# Side-chain preferences of a minibinder against a Fibrobacter specificity-domain protein

The target is a type I restriction modification DNA specificity domain-containing protein from Fibrobacter.

Target sequence: MINFADCLKMTQYVYGFANVSLGDIAKVERGKRITKSETKDRGKYPVFCCSLNPFGYLDEWNFPGDRVLVINKGNAGDIGYRRERFFACNPCFVLTASEYVIPKYLYHYLCSRRGDLKQRVSGVIPFLKTVDLENFPVILPPLEKQIEIVNRLKVAESYLAGGWGDIA

Starting minibinder, 83 residues: MIKISEEEFDKFAEELINKMEDEEIKEVFKEEQPKYKDDFRKKLKEYDGKGISKEDLQKLLRKFIQDFLTKVFQKAIERLIFE

The site is largely helical. In the starting design, the binder's third helix lies against two target segments, Tyr105 to Ser112 and Lys145 to Leu160, and its end reaches the target's Phe17 and Ile139. The binder's first helix meets target Tyr159 and Trp164, and the following loop approaches target Arg152. Below, Phe17 and all residues numbered above 100 belong to the target, and all others to the binder.

All structures and binding effects described here are computed, not measured in a laboratory. Each mutant is made from, and compared with, the best design so far, called the baseline.

(1) When D22S+E24D+L61M is introduced, predicted affinity roughly holds, and the starting design remains the baseline. Loop residue 22 trades its salt bridge with target Arg152 for a hydrogen bond to that residue's backbone, while Asp24 in helix 2 forms a bridge instead. Met61 loses a marginal contact with Trp164. The pose shifts and Glu78 pairs with Arg113, so gains may offset losses.

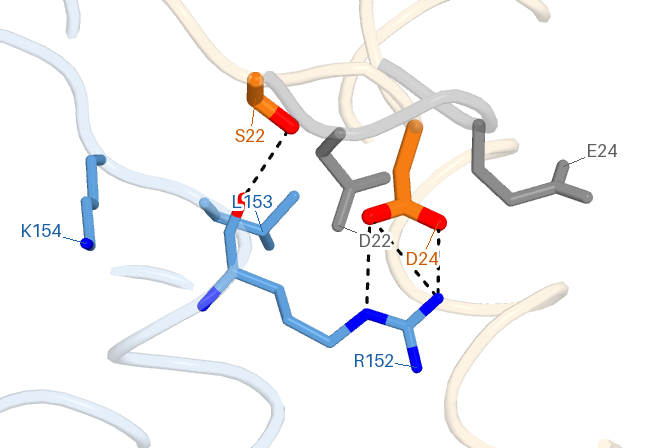
D22S+E24D near target Arg152 and Leu153, with old side chains in gray, new ones in orange and target residues in blue. Only one of the repeated predictions is pictured each time, with dashes for its possible hydrogen bonds; the description keeps to bonds found in a majority of the models.

(2) The mutant L16K+D22S+Q74N gives a predicted loss of affinity and is set aside. In helix 1, Leu16 rested on target Tyr159, whereas Lys16 turns to Trp164 and Asp166. Ser22 gives up the Arg152 salt bridge, and the shorter Asn74 loses the hydrogen bond to the Cys111 backbone. New contacts, including a bridge from Glu24 to Arg152, apparently fail to compensate.

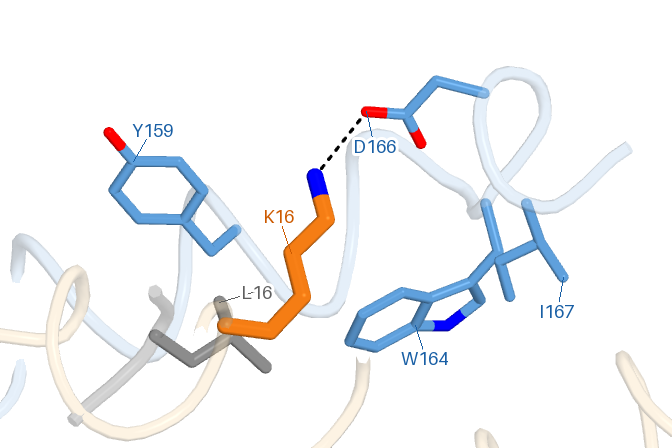
L16K with target Tyr159, Trp164, Asp166 and Ile167.

(3) According to the model, I25V+I81V probably lowers affinity, so the baseline stands. Each mutation shortens a hydrophobic side chain by one carbon. Val25 only grazes target Leu153, and Val81 no longer sits firmly against Tyr105 and Tyr109. Looser packing is a plausible cause, though the two positions cannot be separated.

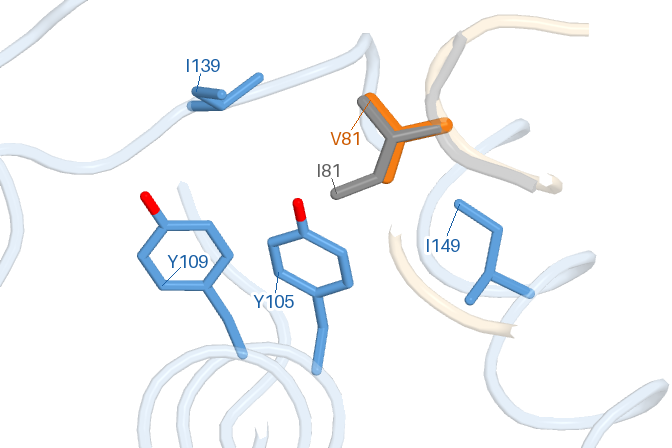
I81V with target Tyr105, Tyr109, Ile139 and Ile149.

(4) For L16Y+K19L+I25V+I81F, predicted binding deteriorates sharply, and the mutant is discarded. No reliable arrangement of the complex emerges, so its contacts are unknown. The mutations enlarge the residues facing target Tyr159 and Tyr105, remove the lysine that hydrogen-bonds to Tyr159, and again shorten Ile25. Crowding and lost contacts could both contribute.

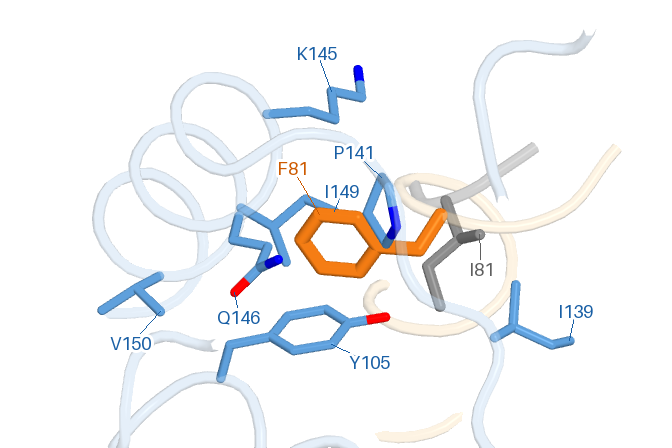
I81F laid onto the earlier design's pose, near target Tyr105, Ile139, Pro141 and Ile149.

(5) With Q66L+L80E in helix 3, predicted affinity falls steeply, and neither mutation is kept. The binder cannot be placed with confidence. Gln66 had only skimmed the target, but Leu80 lay against Ile149, Arg152 and Leu153. The cost of burying a carboxylate on this largely nonpolar patch is a likely explanation, despite the positive charges nearby.

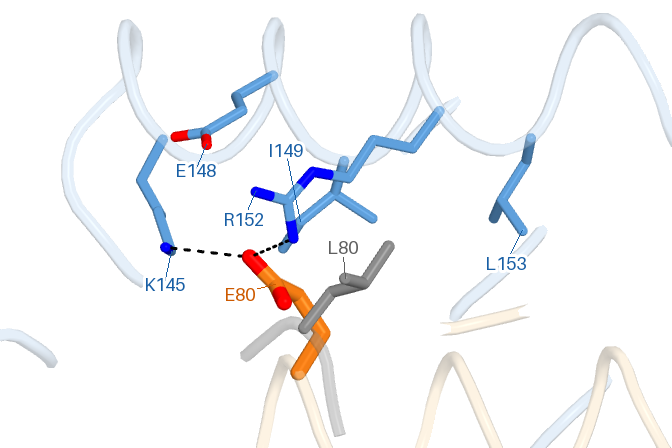
L80E with target Lys145, Glu148, Ile149, Arg152 and Leu153.

(6) The mutant F73L+I81L+F82K gives about the same predicted affinity, leaving the baseline in place. Leu73 retains contact with target Leu153, Ala156 and Glu157 but releases His108 and Leu160. Lys82 abandons Phe17 and Ile139. Leu81, however, keeps both tyrosines and also reaches Ile139, Pro141 and Ile149, which may make up the difference.

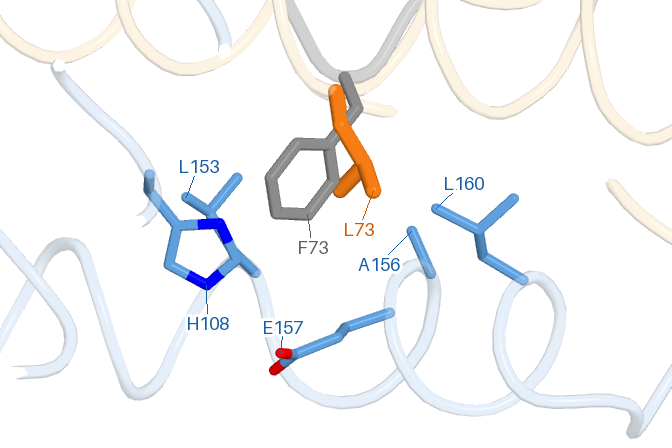
F73L with target His108, Leu153, Ala156, Glu157 and Leu160.

(7) The model indicates that F73W+I77T+I81K+F82L probably lowers affinity greatly, and it is rejected. No dependable pose is found. All four original side chains made nonpolar contacts from helix 3, across a surface running from target Leu160 to Phe17. Adding bulk at 73, polarity at 77 and charge at 81 may disrupt that face, but no single mutation can be blamed.

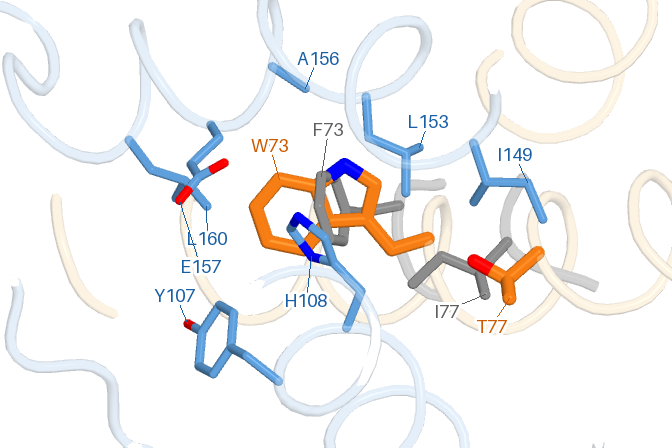
F73W+I77T near target His108, Leu153, Ala156 and Leu160.

(8) For K19V+F73S, binding is predicted to weaken, so the baseline is unchanged. Val19 still lies on target Tyr159 and hydrogen-bonds to it through the backbone. The small, polar Ser73 scarcely reaches the surface around His108 and Leu153 that phenylalanine covered. Underfilling this hydrophobic position seems the likelier cause.

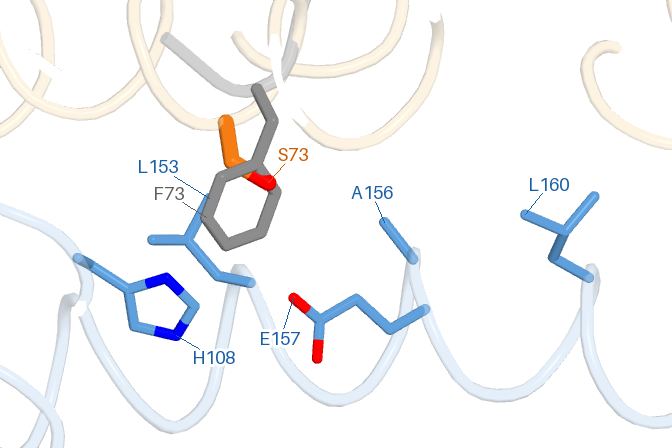
F73S with target His108, Leu153, Ala156, Glu157 and Leu160.

(9) When Q66D+L69V+L80M is introduced, predicted affinity rises, and this mutant becomes the baseline. Where Gln66 hardly engaged the target, Asp66 forms a salt bridge with Arg114 and rests on Trp164. Residue 69 moves from Leu160 to Tyr159, while Met80 preserves the backbone hydrogen bond to Lys145 and the packing against Ile149 and Arg152. Glu78 also pairs with Arg113. Better charge complementarity may contribute, although the mutations are not tested separately.

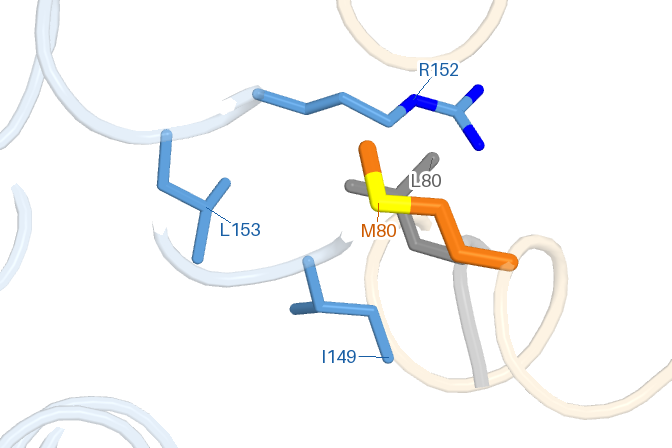
L80M with target Ile149, Arg152 and Leu153.

(10) The mutant F12L+K19F+I65F is predicted to be about level with the new baseline and is not adopted. Leu12 draws back from target Trp164, while Phe65 maintains the contact that isoleucine made there. Phe19 loses both packing and hydrogen bonding with Tyr159. The lack of a clear penalty suggests that these contacts of residues 12 and 19 are dispensable.

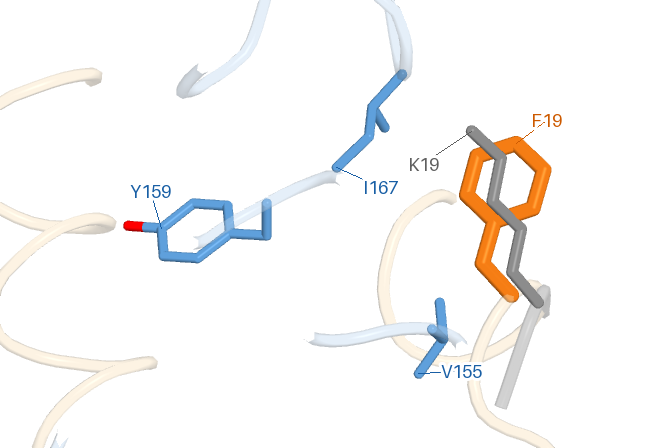
K19F with target Val155, Tyr159 and Ile167.

(11) According to the model, L61F+R62E+E78Y+E83Q probably reduces affinity, and it is dropped. Residues 61 and 62 disengage from the target's Trp164 and Ile167 region. Tyr78 exchanges the Arg113 salt bridge for contact with Ile139, and neutral Gln83 loses the bridges to Lys145 and Arg152. Lost charge pairing and lost packing may both matter.

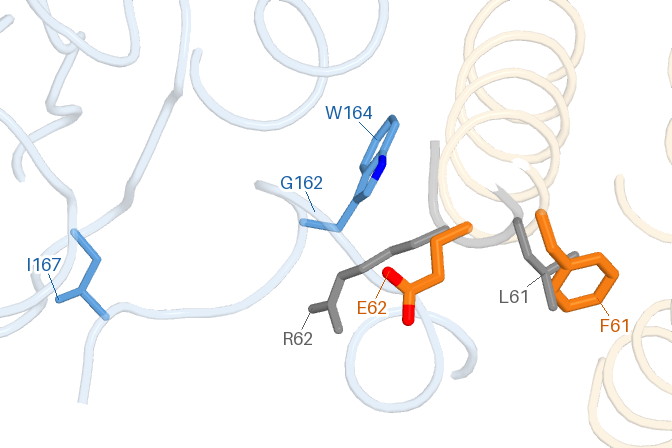
L61F+R62E with target Gly162, Trp164 and Ile167.

(12) For L16M+D22L+F73L+F82K, modelled binding deteriorates, and the baseline stays. Met16 still meets target Tyr159, and Leu22 touches Arg152 but cannot pair with its charge, a role Glu24 takes up. Leu73 shifts toward Cys111 and Ser112, Lys82 leaves Phe17, and Glu83 loses its salt bridge to Lys145. F73L+F82K was tolerated in mutant 6, so the difference may lie in the accompanying mutations or the changed baseline.

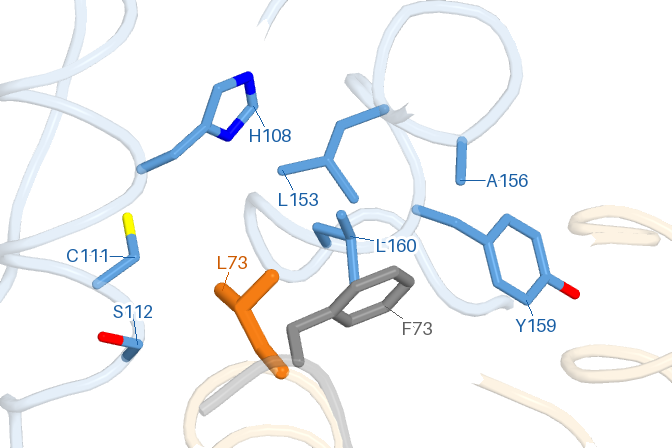
F73L near target Cys111, Ser112, Leu153 and Leu160.

(13) With I65D+D66Y+I77Y, predicted affinity drops markedly, and the mutant is not retained. Without a trustworthy pose, only the former contacts offer clues. A charge replaces the isoleucine on target Trp164, the partner of Arg114 disappears, and a large ring replaces the isoleucine against Leu153, where space may be limited.

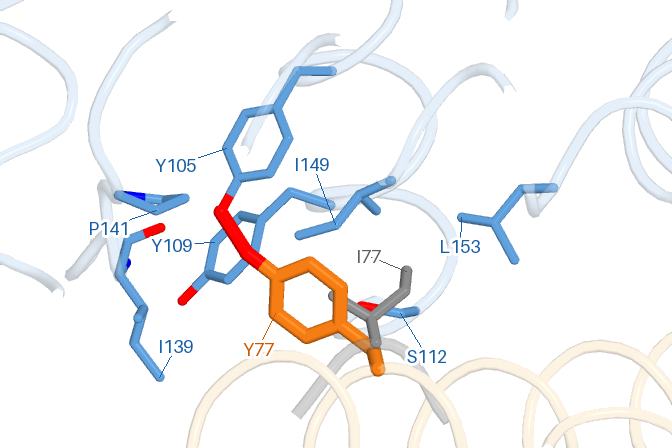
I77Y near target Tyr105, Tyr109, Ser112 and Leu153.

(14) The mutant V69L+T70R+F73I+I77T gives a predicted gain in affinity and becomes the baseline. The pose shifts, and both the restored Leu69 and Arg70 lie against target Leu160. Ile73 covers Leu153, Ala156, Glu157 and Leu160, while residue 77 moves from Leu153 to His108. Met80 now reaches Leu153 and Asp66 hydrogen-bonds to the Ala161 backbone, although Ile65 leaves Trp164. Smaller side chains at 73 and 77 may let the helix settle more favorably. I77T, also present in mutant 7, is evidently acceptable in this company.

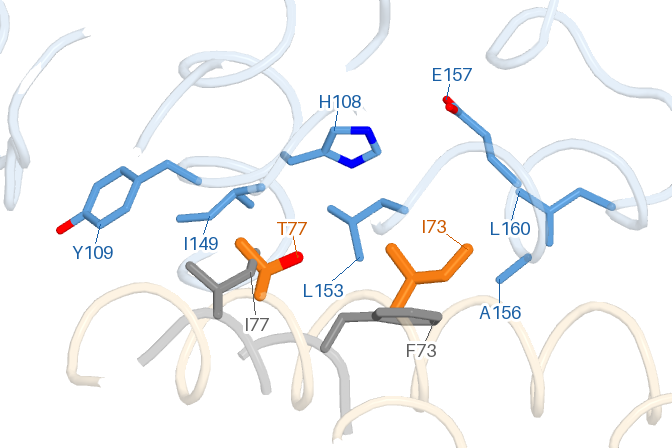
F73I+I77T near target His108, Leu153, Ala156, Glu157 and Leu160.

(15) The model suggests that M20I+L69M+R70L+M80Y lowers affinity severely, and it is discarded. Ile20 loses the hold that methionine had on target Ala156 and Tyr159. Yet Met69 and Leu70 still meet Leu160, and Tyr80 keeps the partners of Met80. The contacts do not account for so large a loss.

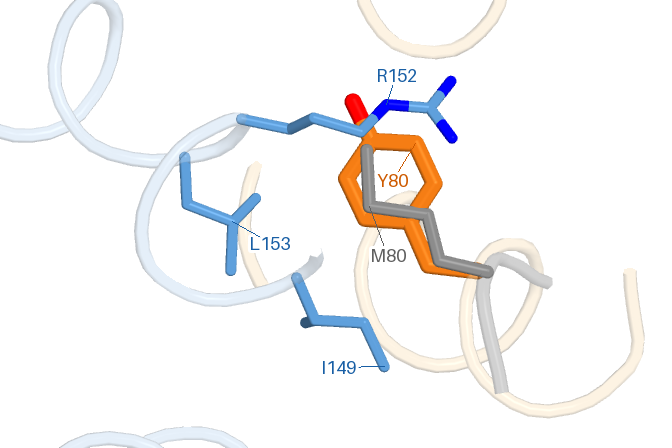
M80Y with target Ile149, Arg152 and Leu153.

(16) For F12I+E24V, predicted binding improves, and both mutations enter the baseline. Residue 12 has no stable target contact before or after, and residue 24 only brushes Arg152 in either form. Glu78 gains contact with Ser112, but the interface otherwise offers little explanation.

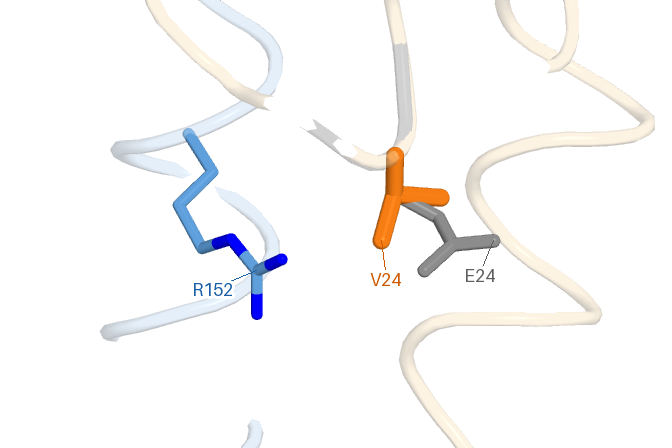
E24V with target Arg152.

(17) When M20L+E78V is introduced, predicted affinity is about unchanged, and the baseline is kept. Leu20 extends the loop's packing from target Ala156 to Val155 and Tyr159, while Val78 forfeits the Arg113 salt bridge and most of its contact with Ser112. The two effects may cancel.

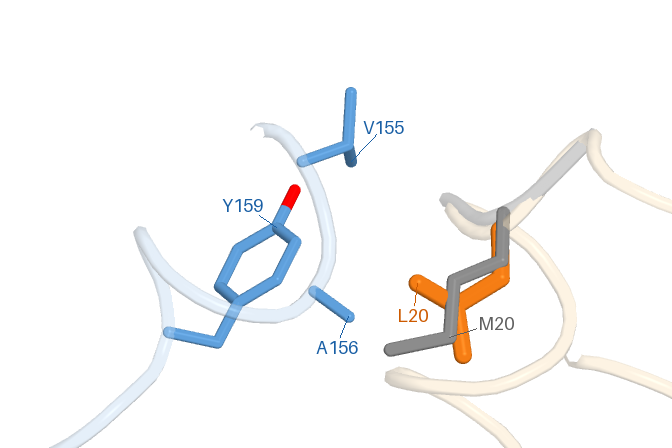
M20L with target Val155, Ala156 and Tyr159.

The best design overall is mutant 16, which carries F12I+E24V+Q66D+T70R+F73I+I77T+L80M relative to the start. It is predicted to bind far better than the starting design, and its interface is modelled with confidence.

Final sequence: MIKISEEEFDKIAEELINKMEDEVIKEVFKEEQPKYKDDFRKKLKEYDGKGISKEDLQKLLRKFIDDFLRKVIQKATERMIFE

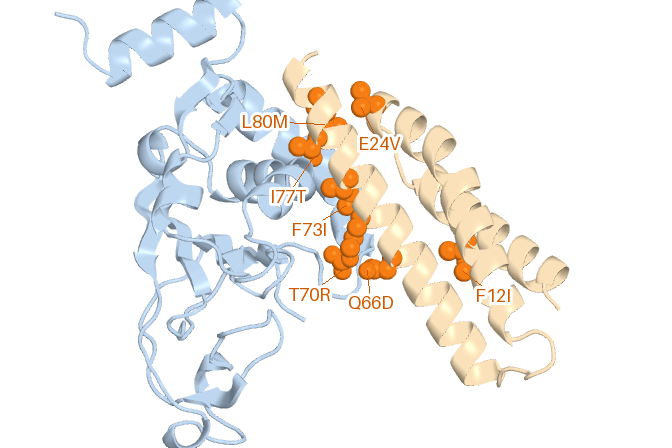
The final complex, with the target in pale blue, the binder in pale orange and side chains that differ from the start as orange spheres.

Because every mutant combines several mutations, the preferences at individual positions are inferences. The predictions favor an interface carried by the binder's third helix, with medium-sized hydrophobic side chains at its core: Leu69 on target Tyr159 and Leu160, Ile73 between Leu153 and Leu160, methionine or leucine at 80 against Ile149, and isoleucine or leucine at 81 against Tyr105 and Tyr109. A compact residue such as threonine suits position 77, beside His108 and Ser112. Leu16, Met20, Ile25, Arg70, Gln74 and Phe82 supply the surrounding packing.

At the rim, the predictions favor acidic binder residues facing the target's positive charges, with Asp22 at Arg152, Glu78 at Arg113, and Glu83 at Lys145 and Arg152, although an individual bridge can apparently be traded for other contacts. Aspartate also suits position 66, where it finds a polar partner in either pose. The changes to avoid are those that accompany predicted losses in the core: charge at 65, 80 or 81, shrinkage to serine at 73 or valine at 81, and larger aromatic side chains at 73, 77, 80 or 81.